User: A histidine stands at one end of a long stripe of leucines on my target, Transmembrane and coiled-coil domains protein 2 from Striga asiatica.

The target, possibly one domain of the protein, is: MADLPALGDYKVPNIHLTGINVEAINDGDIPTDQQIVSEAHRRRMFKRSRQLIPNLNAADSAGAELRYHMVLTRRANAEMQGAPLHPKLLSILQNLLDGQAQLQTQLQNLQTQLQEGMTKLQTQLQEGTQFQEGSFQEVGSNSRSRKRSKRK

The starting minibinder, of 92 residues, is: MSEFERERREREELLRRAPGMSNEELKRAIEDAQEKNLATILLIAAIEEGMKTDLSPEELAEKALRRFRGYIRSPEMRERAKRYLLEELRAQ

Predicted starting complex, target first:
Amino acid sequence: MADLPALGDYKVPNIHLTGINVEAINDGDIPTDQQIVSEAHRRRMFKRSRQLIPNLNAADSAGAELRYHMVLTRRANAEMQGAPLHPKLLSILQNLLDGQAQLQTQLQNLQTQLQEGMTKLQTQLQEGTQFQEGSFQEVGSNSRSRKRSKRK
Amino acid sequence: MSEFERERREREELLRRAPGMSNEELKRAIEDAQEKNLATILLIAAIEEGMKTDLSPEELAEKALRRFRGYIRSPEMRERAKRYLLEELRAQ
């Protein structure tokens, strides 16, 4: 009834490219401590290796990050179905809040990337508007988007 | 104070209180943390997809909700998550 969700939407890059052998977690299985440690190791290696391994792309690193947190979520869901005592409840909450911090850092980094990309596009649009002959008197080039003012 | 800094302080305060909380308070905090973590996962996935596609905020939200449907425990939870996603995606 409370079946554990599949992890198949998170493709894991070829283990030969990463040097990490992570055992598959089957649908319906509760992740073991060893599987969680292996997933955490893979997450750290993808994060550490992003700039050092040719052909490791951002999607693979982001995928490893989200997969790790989904594994933790699956484990927490399963642990709550047992009648956990106070020390276990406390441990579950602490692990979830640690994961929350990591997810929010990832979100912050991603939103920063979006903001920087939008600034670049707005600069390019201002250049195009400045070259438009028919709208030159609308010299709205001064209405340059200030967020866009990340000139550095 | 940024939204991320506020969230961090709330998390740290909860961690300090947690050892003294009752079982029922812990269960409620766990449920809240699970839902918040899922909402963050959904938003990250939707933003990443939006960087690769021209999908609308509605399409991005539905795609993320479908992708992680196994972690959504109720229709009410789904509706809350969708509302959050649309608000964030439409704001940027």

How do they fit together?

Reply: Every structure and binding outcome here is computed, not measured. The binder's second helix runs from that histidine, target H86, along target L89, L93, L96, L103, L107 and L110, with the first and third helices alongside. Each step is compared with the reference, the best design so far.

User: What does the binder substitution E88R do?

Reply: E88R is predicted to be neutral, so the reference stays. On the fourth helix, E88 only grazes target Q111, and arginine finds no lasting partner, which may explain why reversing the charge matters little.

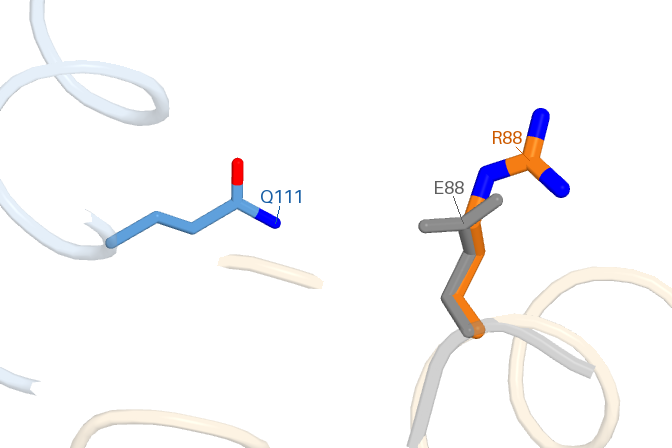
E88R near target Q111, with the old side chain gray, the new one orange and target residues blue. Throughout, dashed lines are the polar contacts of just the one model drawn; the discussion ignores those that don't recur across predictions.

User: And I41T?

Reply: I41T comes out ahead in the prediction and is carried forward. On the second helix, isoleucine touches target L66 and L103, whereas threonine touches A62 and L66. The pose shifts, bringing binder I44 to target A58 and binder E48 to target N57, though binder Q34 loses its hydrogen bond to target N77. The smaller, more polar side chain may let the helix settle nearer the target's alanines.

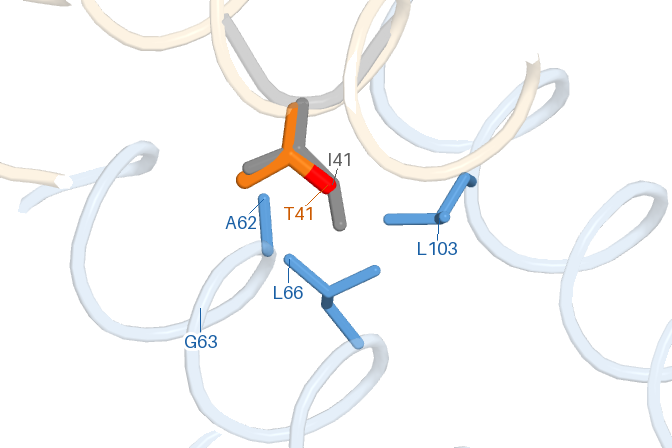
I41T among target A62, G63, L66 and L103, with the old binder laid onto the new pose.

User: What about K36F/G70M?

Reply: With K36F/G70M, predicted affinity is higher, and both join the reference. On the second helix, F36 keeps the lysine's contact with target Q100 and adds Q104. On the third, binder M70 reaches target P5, where glycine has no stable contact. Both plausibly bury more surface, but their contributions cannot be separated.

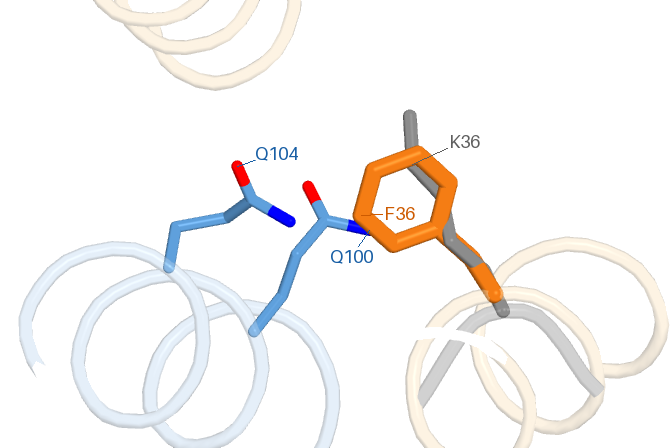
K36F beside target Q100 and Q104.

User: How does Q34L/E88R fare?

Reply: Q34L/E88R is predicted to be very damaging and is dropped. Binder Q34, on the second helix, touches target L96; leucine adds target H69, M70 and T73, while binder R88 stays unengaged. The added contacts do not explain the decline.

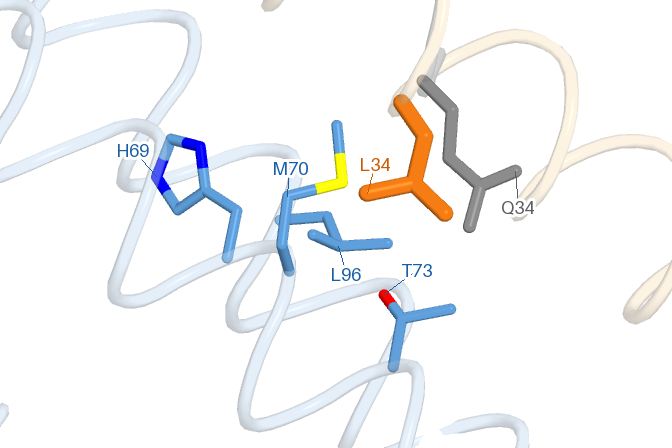
Q34L with target H69, M70, T73 and L96.

User: What happens with F4M/T41I?

Reply: F4M/T41I comes out far behind in the prediction. On the first helix, methionine keeps the phenylalanine's contacts with target Q104 and Q108 but loses L107 and Q111. Binder I41 regains target L103, while binder I44 leaves target A58 and A62, and binder E48 loses its hydrogen bond to the A58 backbone. This fits the earlier preference for threonine, although F4M may share the blame.

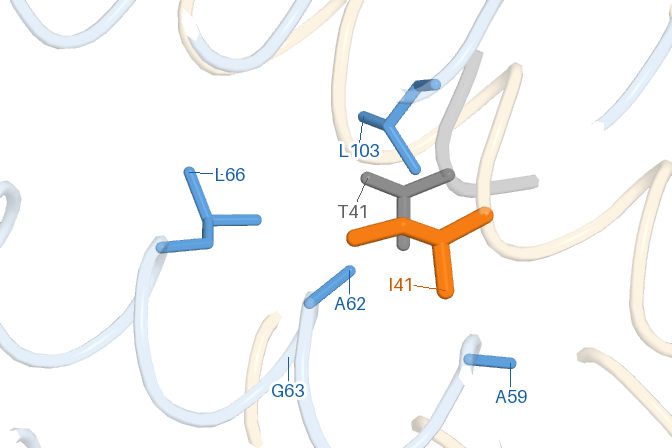
T41I amid target A59, A62, G63, L66 and L103.

User: And R69P?

Reply: R69P is predicted to be strongly deleterious. Neither residue has a persistent target contact, so the interface offers no explanation. Proline lacks the backbone hydrogen that helical bonding needs, and it may distort the binder's third helix.

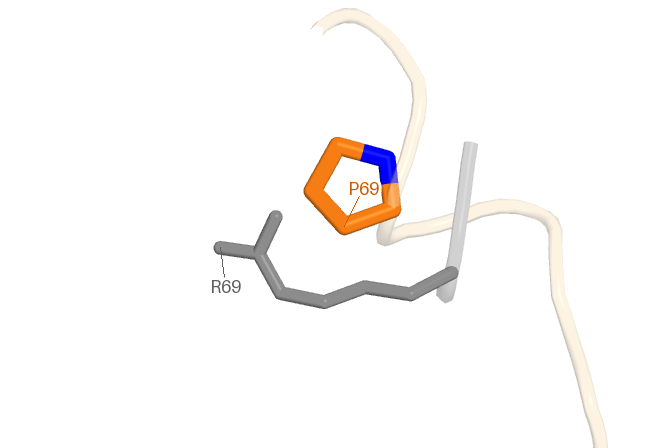
R69P, with no target residue near enough to draw.

User: What does Q34L do alone?

Reply: Predicted affinity is much lower with Q34L alone. Leucine again reaches beyond target L96 to H69, M70 and T73, and binder N37 gains hydrogen bonds to target H69 and Q100. The earlier loss therefore does not require E88R, but the contacts leave its cause unclear.

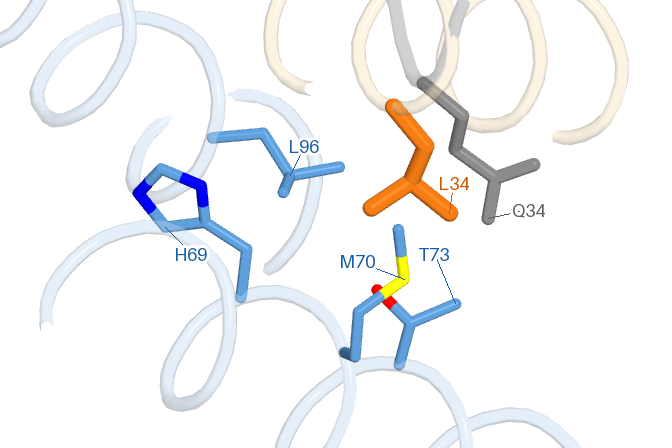
Q34L facing target H69, M70, T73 and L96.

User: How about Q34I/M70G?

Reply: Q34I/M70G is predicted to be very harmful. Binder I34 keeps target L96 and adds T73, while glycine gives up the methionine's contact with target P5 and merely brushes M1 and A2. Binder P19 also loses a backbone hydrogen bond to target H86. Both new residues favor helices less than those they replace, so either could be responsible.

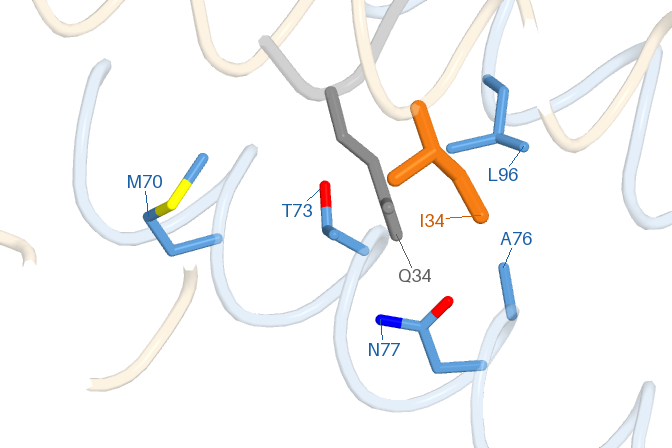
Q34I near target M70, T73, A76, N77 and L96.

User: What comes of A29M/E48Q?

Reply: A29M/E48Q falls far behind in the prediction. Both lie on the second helix, where M29 touches target L93 just as alanine does. Binder E48 rests against target N57 and A58 and hydrogen-bonds to the backbone of A58 and A59; glutamine trades all this for target L110. Those alanines begin a helix, where exposed backbone NH groups suit a negative charge. Losing that pairing is a plausible cause, though A29M may contribute.

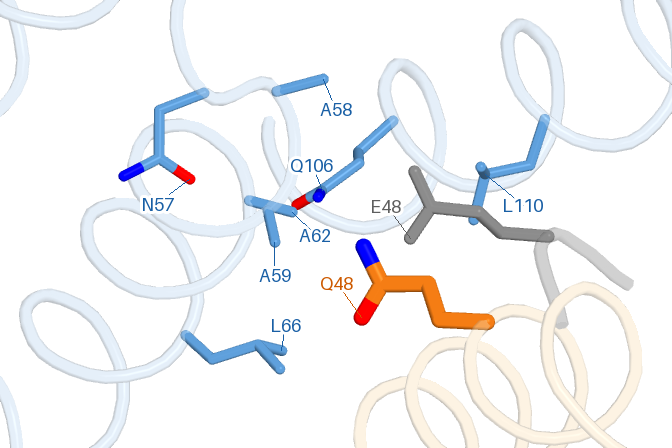
E48Q with nearby target residues, including N57, A58, A59 and L110.

User: And P19K/L26M?

Reply: P19K/L26M is predicted to be severely damaging. On the first helix, P19 touches target L90 and makes a backbone hydrogen bond to H86, whereas lysine only skims both. On the second, M26 adds target L90 and L93 to the leucine's H86 and L89. The wider reach may not offset the lost anchor, but neither substitution is tested alone.

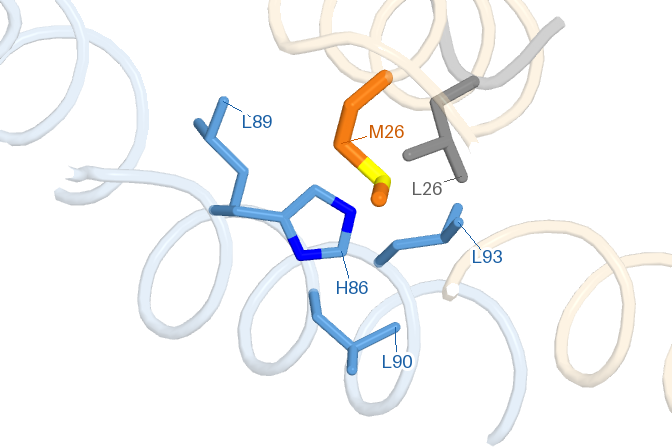
L26M against target H86, L89, L90 and L93.

User: What is the effect of R11I?

Reply: R11I leaves predicted affinity far lower. This first-helix arginine lies along target L97, Q100 and A101, and the shorter isoleucine misses L97. The pose shifts, separating binder T41 from target A62 and binder I44 from target A58 and A62. Arginine's long side chain may help hold the whole binder in register.

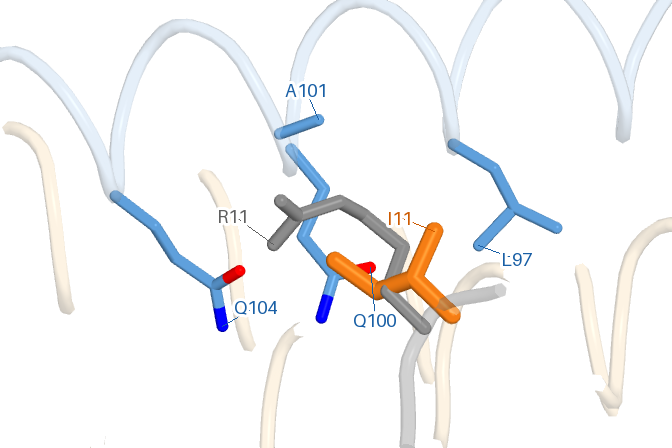
R11I beside target L97, Q100, A101 and Q104.

User: How does E48S do?

Reply: E48S is predicted to be deleterious. Serine loses the glutamate's hydrogen bonds to the target backbone and scarcely reaches target A59 and L110. Together with the glutamine variant, this suggests that the position needs both length and negative charge.

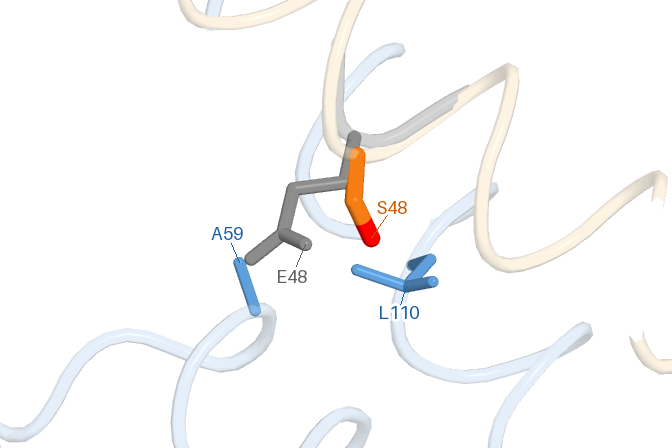
E48S near target A59 and L110, with the old binder laid onto the new pose.

User: What about T41Q/I47K?

Reply: T41Q/I47K comes out well behind in the prediction, by a large margin. Binder Q41 keeps target A62 but loses L66. Further along the helix, K47 adds target L107 and L114 to the isoleucine's L110 and Q111, while binder I44 loses target A62, Q106 and L110. Glutamine may be too long for its niche, or lysine's charge may sit poorly among leucines.

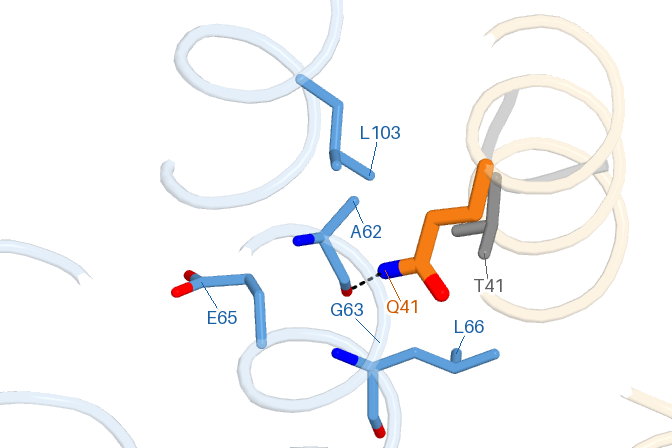
T41Q among target A62, G63, E65, L66 and L103.

User: And A18R/T41V?

Reply: A18R/T41V is predicted to be highly harmful. On the first helix, A18 lightly touches target H86, L90 and L93, and arginine holds none of them. Binder V41 exchanges target A62 and L66 for L103, the pose shifts, and binder F4 loses target L107, Q108 and Q111. Valine is about threonine's size, so the hydroxyl may matter, but A18R clouds that inference.

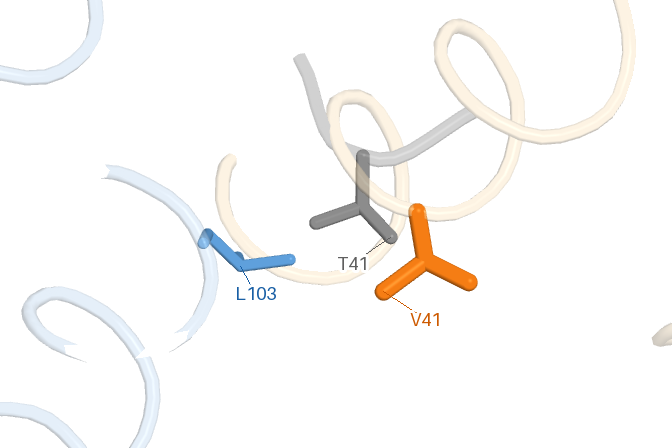
T41V beside target L103, with the old binder laid onto the new pose.

User: What happens with K27M/Q34L?

Reply: K27M/Q34L is predicted to be advantageous and becomes the reference. On the second helix, K27 touches target L89, whereas methionine lies against A76, N77 and M80. Binder L34 meets target H69, M70 and T73 as before, but now leaves L96. Binder I30 also moves from target L96 to T73.

Since Q34L alone is far behind in the prediction, K27M makes the difference when leucine is present. The two nonpolar side chains may seat together along the same target helix. What K27M would do alone is unknown.

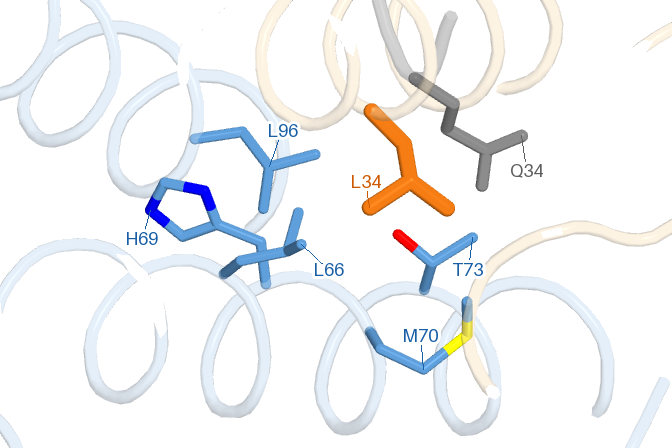
Q34L with target L66, H69, M70, T73 and L96.

User: How does A33R/A45K fare?

Reply: Predicted affinity is much lower for A33R/A45K, both on the second helix. Binder A33 sits against target L96; arginine instead touches L97 and hydrogen-bonds to Q100. Binder K45 firms up the alanine's faint contact with target A59. Meanwhile, binder M27 loses target A76 and binder F36 loses target Q104. One or both long, charged side chains may disturb a close fit.

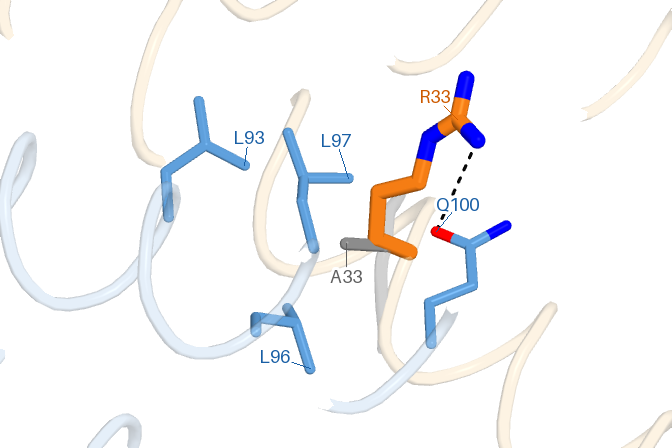
A33R near target L93, L96, L97 and Q100.

User: And L43Q?

Reply: L43Q is predicted to be tolerated, with no clear gain, so the reference keeps leucine. Either side chain touches target L107 from the second helix, though with glutamine binder I47 loses target Q111. The position may be exposed enough to accept a polar group.

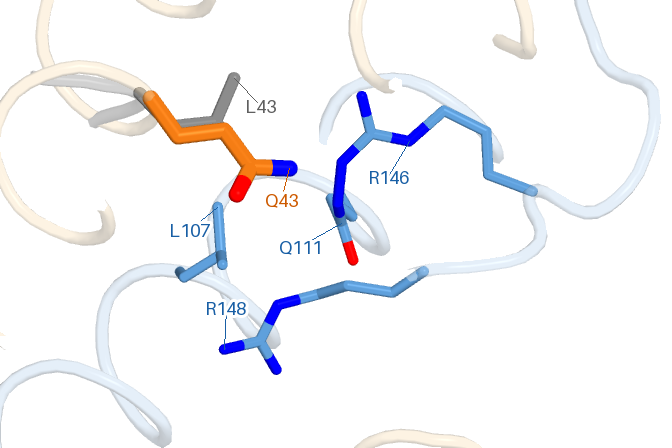
L43Q with target L107, Q111, R146 and R148.

User: Which design is best overall?

Reply: The one carrying K27M/Q34L/K36F/I41T/G70M comes out far ahead of the start in the prediction, with a confidently modelled interface.

Its sequence is: MSEFERERREREELLRRAPGMSNEELMRAIEDALEFNLATTLLIAAIEEGMKTDLSPEELAEKALRRFRMYIRSPEMRERAKRYLLEELRAQ

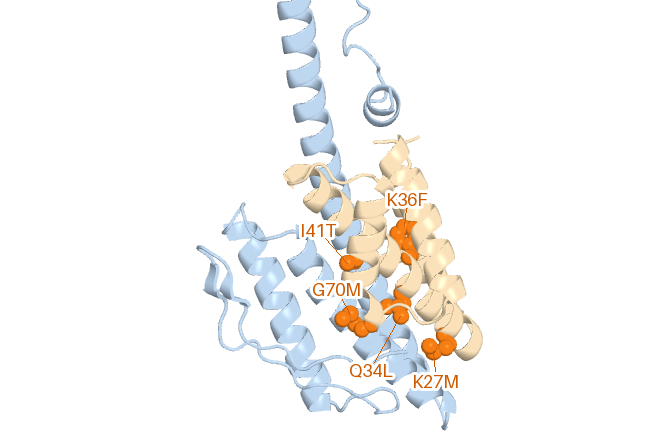
The whole final complex, with the target pale blue, the binder pale orange and side chains that differ from the start as orange spheres.

User: What does this target want from a binder?

Reply: The predictions favor a long helix that lays nonpolar side chains along the target's leucines. Binder L26, I30, A33, I44 and I47 fill that role, with N37 and T40 hydrogen-bonding to target Q100 and Q104. Single substitutions support a small, polar threonine at binder position 41, a glutamate at 48 for the backbone of target A58 and A59, and a long arginine at 11 reaching target L97.

As pairs, binder M27 with L34 is favored along the target helix from H69 to M80, and binder F36 with M70, which end up against target Q100 and Q104 and target L4, respectively. Binder F4 and P19 seem worth keeping, though that evidence also comes from pairs, while positions 43 and 88 tolerate the substitutions tried.

The predictions disfavor proline at binder position 69, leucine at 34 without M27, and removing the carboxylate at 48. Less certainly, they disfavor long, positively charged side chains where the binder meets the target's leucines, even when these add contacts.